Point mutations in a nanobody against a glutaredoxin domain-containing protein

The target is a bacterial glutaredoxin domain-containing protein.

Target sequence: MVKLLSLCFLCLSVFAEKVELFYLPGCYWCREVDKVIDEMHVHSKIEFHDISKDRDARIRLVTVGGKPQVPCLFVDNKPMYESREIIDWLKTRWK

Starting nanobody, numbered sequentially along the chain: EVQLVESGGGLVQPGGSLRLSCAASRFNFSESIMYWVRQAPGKGLEWVSEIGAGGGVTKYPDSVKGRFTISRDNAKNTLYLQMNSLRPEDTAVYYCAAIEFIPISDRFRLSEYRGQGTLVTVSS

The predicted pose of the binder on its target:
């Protein structure tokens, strides 16, 4: 039992995509993206970065992402800025 | 044009205190992140403190934590930095800065603003 759980966790950690959403509270399209995440029940699969509070995330958004703009989804550190593209990616990946 | 005008700099002895003010205009101050950066002679910019739009979230690097206090008065569009227990290494030009969130179609962009600075010299 314990070994099986450890192996499942390690497999998920090694092979799972790192998915991060950079967002701002009160942003309309950030909320539309969040609604899709809630509908699909995948909130736990995504790291959320509130750029109004997280200085390191704001720096990464510009330096790695390339634009000072939200919403932005990082998939294994590759940025996706268009809200329709983000929504399509979410719906396609976790049907 | 966005304006950020710092004041309160000057010469102070080690161990002394200064309070910097920054008068802000022509942007949405109350919904903006405000921060201070400083530039010591011959050095790059160093982040000094940050305060969120609501005033409840404040952040400091270890170099000033416990000695500096950032605050804001949204009714007066004014940012403050209380600097206590000043040391010679705090000598720098201090800049008031802002991050404004600009709604554009289906997204928000961040605009950054910085003032002209006020000189703080800590020396015997």
């Amino acid at each position: 039992m314990v070994k099986l759980l450890s192996l499942c966790f390690l497999c998920l950690s090694v092979f799972a995509e790192k998915v991060e959403l950079f967002y701002l509270p009160g942003c309309y399209w950030c909320r539309e993206v969040d609604k899709v995440i809630d509908e699909m029940h995948v909130h736990s699969k995504i790291e959320f970065h509130d750029i109004s509070k997280d200085r390191d995330a704001r720096i990464r958004l510009v330096t790695v992402g390339g634009k000072p703009q939200v919403p932005c989804l990082f998939v294994d550190n590759k940025p996706m800025y268009e809200s329709r593209e983000i929504i399509d990616w979410l719906k396609t990946r976790w049907k | 044009e966005v304006q950020l005008v710092e004041s309160g700099g000057g010469l102070v002895q080690p161990g002394g205190s200064l309070r910097l003010s920054c008068a802000a205009s022509r942007f949405n101050f109350s919904e903006s992140i405000m921060y201070w950066v400083r530039q010591a002679p011959g050095k790059g910019l160093e982040w000094v403190s940050e305060i969120g739009a609501g005033g409840g979230v404040t952040k400091y690097p270890d170099s000033v934590k416990g000695r500096f206090t950032i605050s804001r008065d949204n009714a007066k569009n004014t940012l403050y930095l209380q600097m206590n227990s000043l040391r010679p290494e705090d000598t720098a030009v201090y800049y008031c800065a802002a991050i404004e969130f600009i709604p554009i179609s289906d997204r928000f962009r961040l605009s950054e603003y910085r003032g002209q600075g006020t000189l703080v010299t800590v020396s015997s």

Every structure and binding outcome described here comes from computation, and none has been measured.

1. The first mutant carries I33Y, in CDR1 of the nanobody, and is predicted to weaken binding relative to the starting design, which serves as the template. I33 rests against the target's S52 and R58, whereas with tyrosine there the complex cannot be modelled reliably. A long aromatic side chain may be too bulky for the space that isoleucine fills, though there are no trustworthy new contacts to confirm this. The template keeps I33.

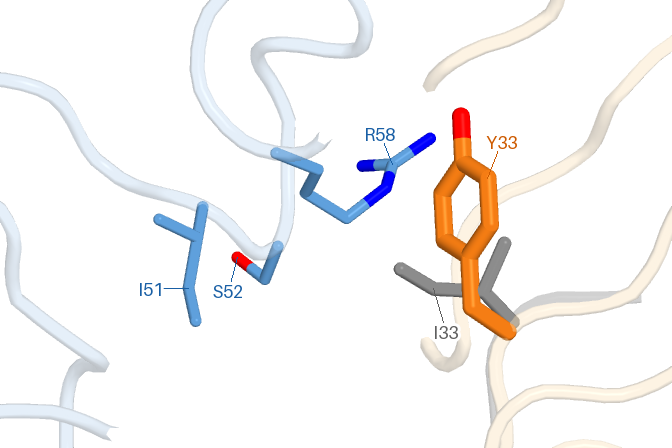
I33Y laid onto the template's pose near the target's I51, S52 and R58, with the old side chain in gray, the new one in orange and target residues in blue. Throughout, dashed lines are the polar contacts of just the one model drawn; the description keeps to bonds found in a majority of the models.

2. R109Y, in CDR3, leaves predicted binding about the same. The arginine both hydrogen-bonds to the target's Q69 and lies against it, while the tyrosine keeps only the packing. The hydrogen bond therefore seems to be worth little, or the aromatic ring makes up for its loss. With no gain to carry forward, R109 stays.

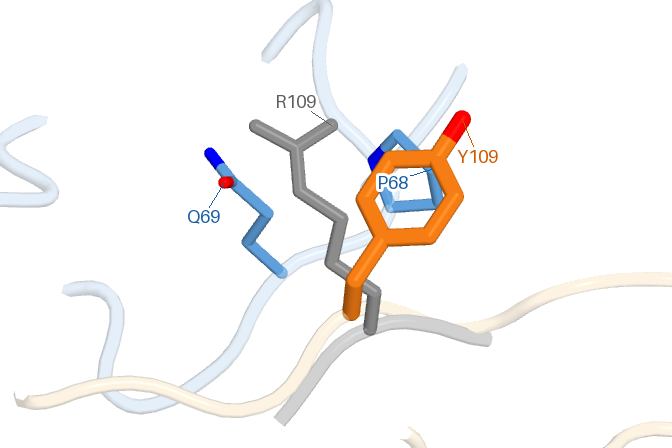
R109Y beside the target's P68 and Q69.

3. In CDR2, G52L is predicted to strengthen binding. Glycine has no side chain and makes no lasting contact with the target here, but leucine reaches the target's K53. Lysine is charged only at its tip, and the hydrocarbon stretch beneath is a reasonable partner for a nonpolar group. The added contact probably explains the gain, even though the nanobody's R109 stops packing against the target's Q69. This mutant becomes the template.

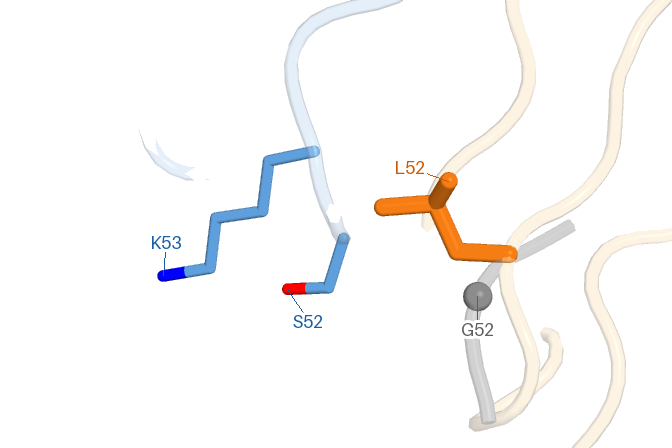
G52L with S52 and K53 of the target.

4. The CDR3 mutant R107N performs on a par with the new template in silico. R107 leans on the target's Q69, and the shorter, neutral asparagine touches both Q69 and V70. The extra contact brings no clear benefit, and the positive charge appears to be dispensable. The mutation is not carried forward.

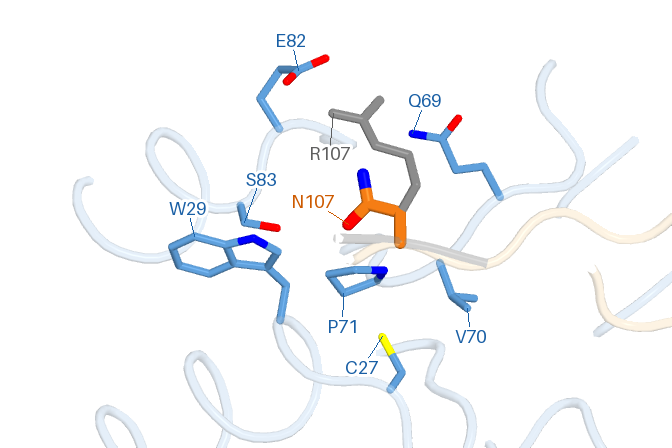
R107N among target residues that include W29, Q69, V70 and P71.

5. I99D, near the start of CDR3, is expected to hurt binding severely. Isoleucine sits against the target's R58, and the aspartate mutant has no dependable docked structure. An acid next to an arginine can look attractive, but R58 already has a salt-bridge partner in the nanobody's E50. A likely reading is that aspartate removes nonpolar cover from the arginine and adds a charge that is costly to bury. I99 is retained.

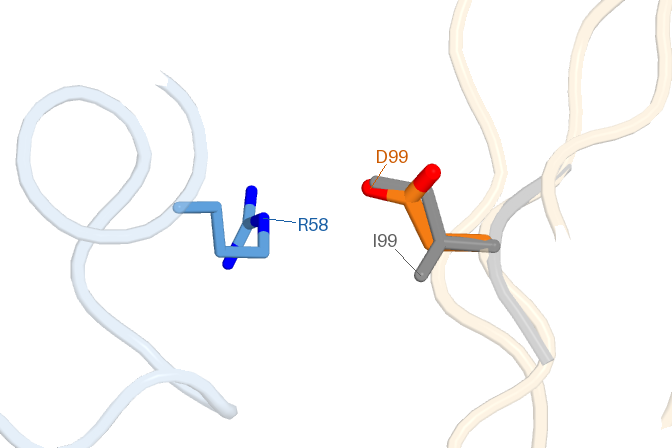
I99D placed on the template's pose, next to the target's R58.

6. With I33E in CDR1, the nanobody underperforms by a wide margin in silico. Where isoleucine fits against the target's S52 and R58, glutamate leaves the binding mode too uncertain to describe. As at position 99, an acidic group proves no substitute for a hydrocarbon beside R58. Taken with I33Y, this suggests that both the shape and the nonpolar character of I33 matter, and the template is unchanged.

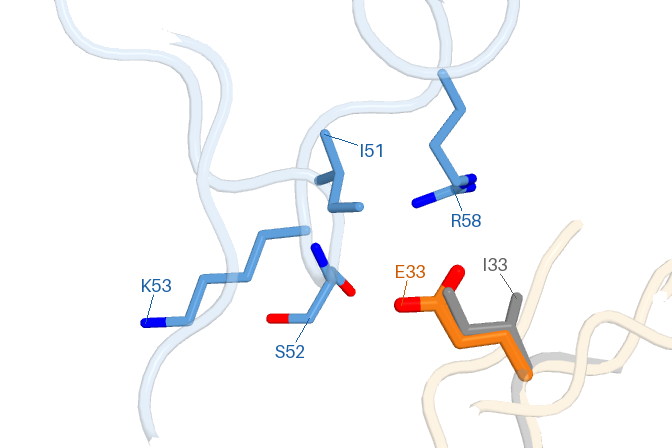
I33E overlaid on the template's pose, with the target's I51, S52, K53 and R58.

7. At the same position, I33W is predicted to weaken binding greatly. Once more, no convincing arrangement replaces the one in which isoleucine meets the target's S52 and R58. Tryptophan offers plenty of nonpolar surface, so hydrophobicity alone does not seem sufficient. The aromatic and acidic replacements together point to a site suited to a compact aliphatic side chain, and I33 stays.

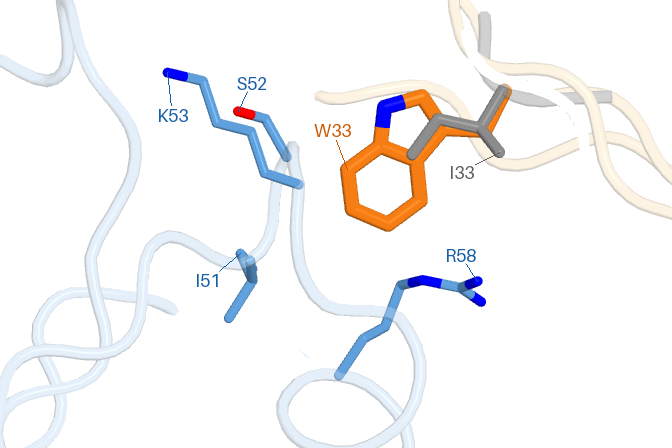
I33W near I51, S52, K53 and R58 of the target.

8. E50S, in CDR2, is expected to hurt a great deal. The template's glutamate forms a salt bridge with the target's R58. Serine is short and uncharged, so it cannot make that pairing, and the mutant cannot be placed on the target with any certainty. The salt bridge may help fix the nanobody's orientation as well as supply attraction. E50 is kept.

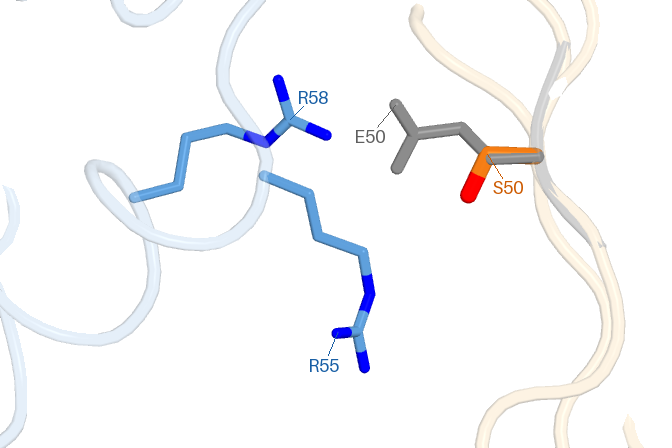
E50S superimposed on the template's pose, beside the target's R55 and R58.

9. The charge reversal R109E, in CDR3, makes no appreciable difference to predicted binding. In the current template R109 lies against the target's P68, while the glutamate only grazes P68 and Q69. Basic, aromatic and acidic residues all fare similarly here, which implies that this side chain contributes little despite being at the interface. The template keeps its arginine.

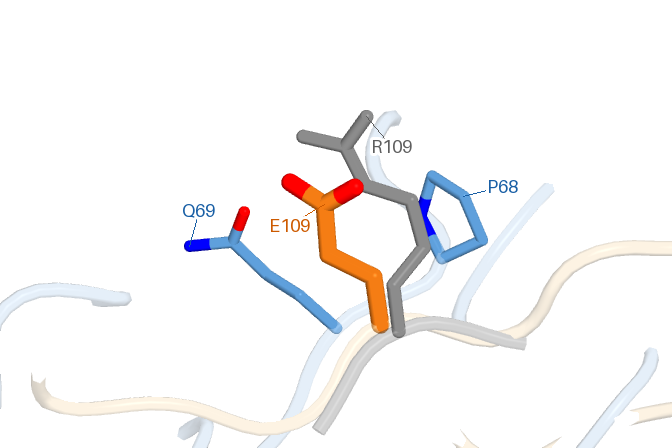
R109E with the target's P68 and Q69.

10. One residue earlier in CDR3, the F108V mutant outperforms the template by a large margin in silico. Both side chains nestle against the target's L24 and C27, and both residues make a main-chain hydrogen bond to the backbone of its V70, so the contacts alone do not explain the gain. One possibility is that the smaller valine fits this surface with less strain. Valine also branches at its beta carbon, which favors an extended backbone and could support the pairing with V70. The template now carries G52L and F108V.

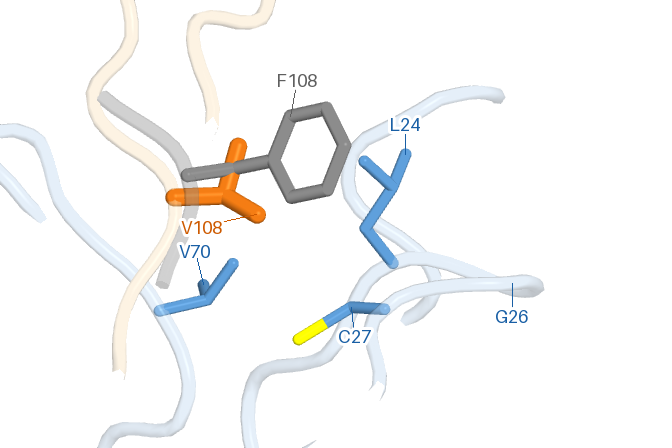
F108V alongside the target's L24, G26, C27 and V70.

11. Next door, R107G is predicted to strengthen binding. The arginine's packing against the target's Q69 goes, and glycine only brushes C27, W29, V70 and P71. Other parts of CDR3 change too: the nanobody's I104 now meets Q69, and its D106 gives up packing on the target's W29 while gaining hydrogen bonds to the backbone and side chain of the target's S83. Removing the side chain plausibly gives the loop the room or flexibility to settle more favorably, so the benefit may come through its neighbors. R107G joins the template.

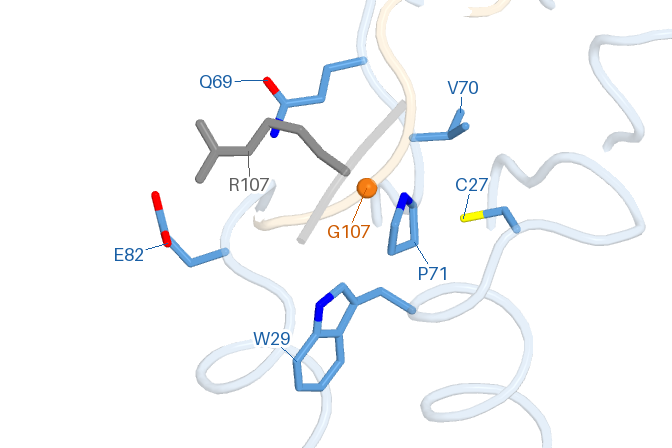
R107G with the target's C27, W29, Q69, V70, P71 and E82.

12. Back in CDR2, E50N underperforms badly in silico. The salt bridge to the target's R58 gives way to faint contact with R55 and R58, and the nanobody's K59 loses its hydrogen bond to the backbone of the target's K53. Asparagine is polar, but like serine it lacks glutamate's charge and reach. Both results suggest that polarity is not enough here, although neither separates charge from length. E50 remains.

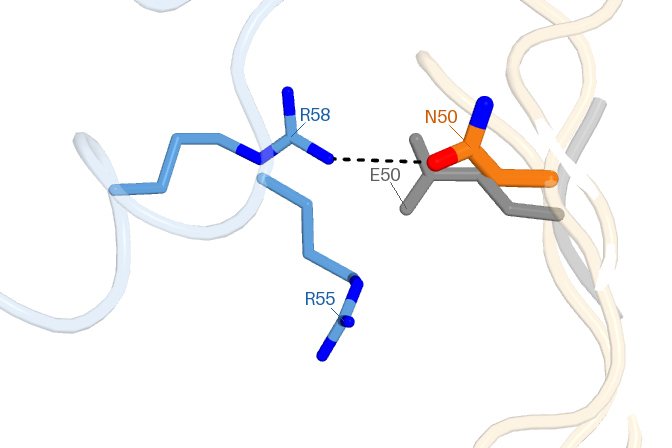
E50N next to R55 and R58 of the target.

13. L110V, in CDR3, is expected to hurt binding. Leucine spans the target's I51, R58 and P68, and its backbone hydrogen-bonds to that of P68. Valine preserves the bond and the packing at P68 but no longer reaches I51 or R58. Those lost contacts are the probable cost of shortening the side chain, and the template keeps L110.

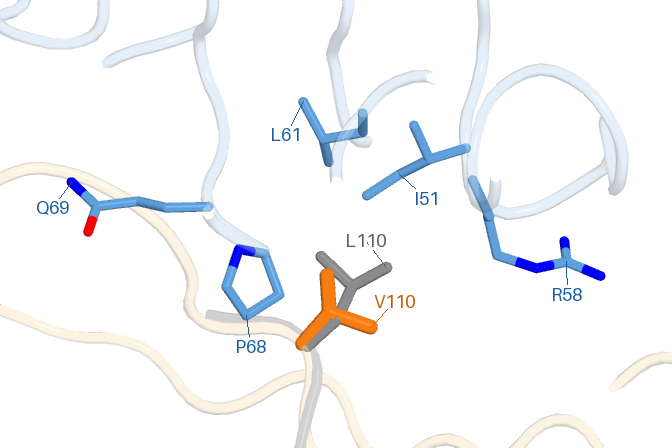
L110V among the target's I51, R58, L61, P68 and Q69.

14. Another mutation at that site, L110H, is predicted to weaken binding sharply. Like valine, histidine holds on to the target's P68 through packing and the backbone hydrogen bond while losing I51 and R58. The nanobody's R109 picks up contact with P68, which does not rescue the mutant. Since the same contacts are lost in both cases, the heavier penalty may reflect a flat, polar ring in a place suited to an aliphatic group. Leucine stays.

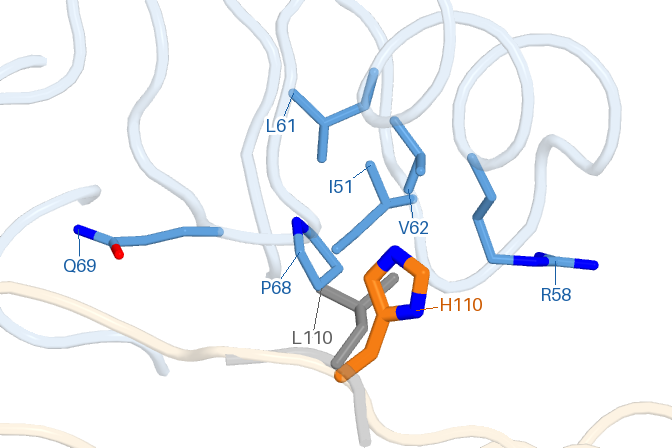
L110H with target residues including I51, R58, L61 and P68.

15. G107W, in CDR3, underperforms the template in silico. In place of glycine's light contact with the target's C27, W29, V70 and P71, tryptophan settles against Q69, much as arginine did. The nanobody's I104 loses its own contact with Q69, although its L110 gains one with the target's L61. Arginine, asparagine and tryptophan all engage Q69 from position 107, so a side chain here may compete with a more favorable arrangement in which I104 does so. G107 is retained.

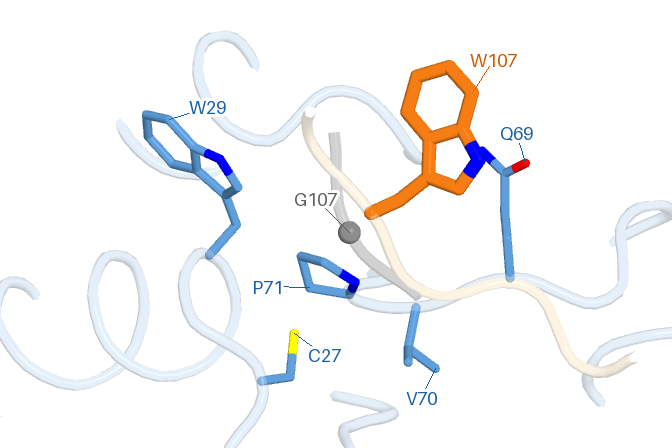
G107W near the target's C27, W29, Q69, V70 and P71.

16. S105I, also in CDR3, is expected neither to help nor to hurt noticeably. Serine and isoleucine each hydrogen-bond to the target's W29 through the nanobody's main chain. Because that interaction does not use the side chain, it makes sense that a small polar residue and a larger nonpolar one behave alike. The template keeps S105.

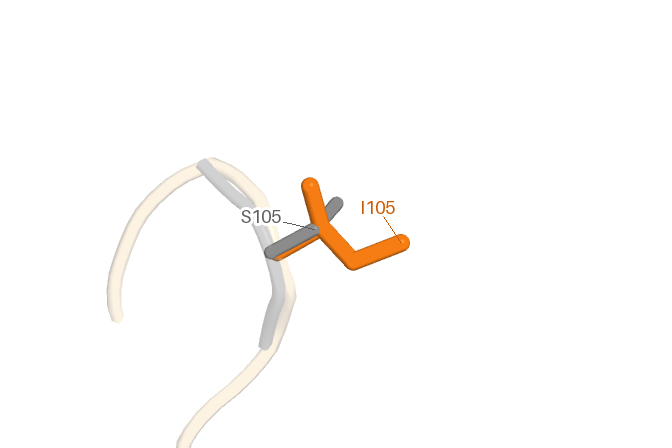
Close-up of the nanobody's S105I mutation.

17. In the same loop, V108L is predicted to weaken binding. Leucine keeps valine's packing against the target's L24 and C27 and the backbone pairing with V70, so again the contacts do not account for the difference. Valine comes out ahead of both leucine and phenylalanine, which are larger and unbranched at the beta carbon. Either size or branching could be responsible, and V108 stays.

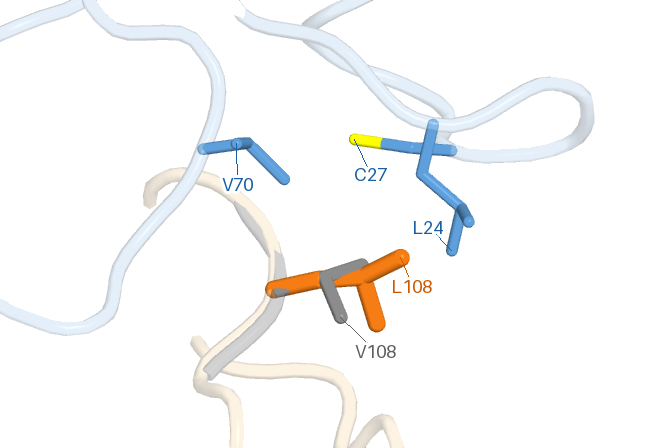
V108L beside the target's L24, C27 and V70.

The best design of the series combines G52L, R107G and F108V. It far outperforms the starting nanobody in silico, and its interface is modelled with confidence.

Final sequence: EVQLVESGGGLVQPGGSLRLSCAASRFNFSESIMYWVRQAPGKGLEWVSEILAGGGVTKYPDSVKGRFTISRDNAKNTLYLQMNSLRPEDTAVYYCAAIEFIPISDGVRLSEYRGQGTLVTVSS

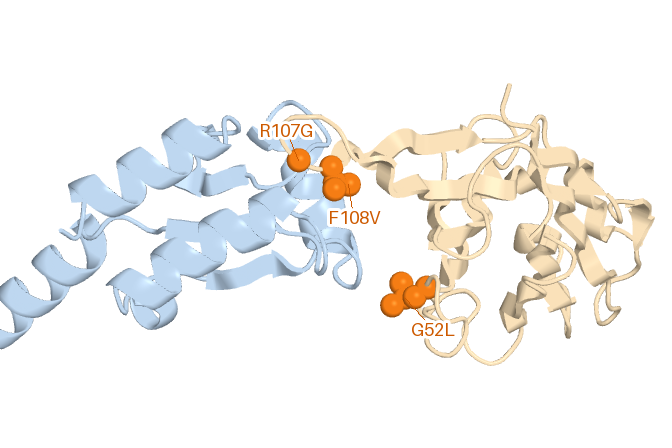
The whole final complex, with the target in pale blue, the nanobody in pale orange and the side chains that differ from the start as orange spheres.

The predictions favor a binder that surrounds the target's R58 with a well-placed acid and aliphatic side chains. On the nanobody, E50 supplies the salt bridge, while I33, I99 and L110 pack around the arginine, with L110 also reaching the target's I51 and P68. Every replacement tried at these positions is predicted to weaken binding. The changes to avoid are short neutral residues at 50, acids at 33 or 99, large aromatics at 33, and a shorter or more polar residue at 110. Nearby, leucine is preferred over glycine at nanobody position 52, where it meets the target's K53.

Along CDR3, the models favor a compact valine at 108 against the target's L24 and C27, rather than leucine or phenylalanine, with the backbones of 108 and 110 paired to the target's V70 and P68. They prefer glycine to a bulky residue at 107, apparently because it lets neighboring residues engage the target's Q69 and S83. Nanobody positions 105 and 109 tolerate the substitutions tried without gaining from them. The nanobody's W47 on the target's R55, K59 on the backbone of K53, and F101 on L24, I51 and S52 complete the modelled interface, but their side-chain preferences remain untested.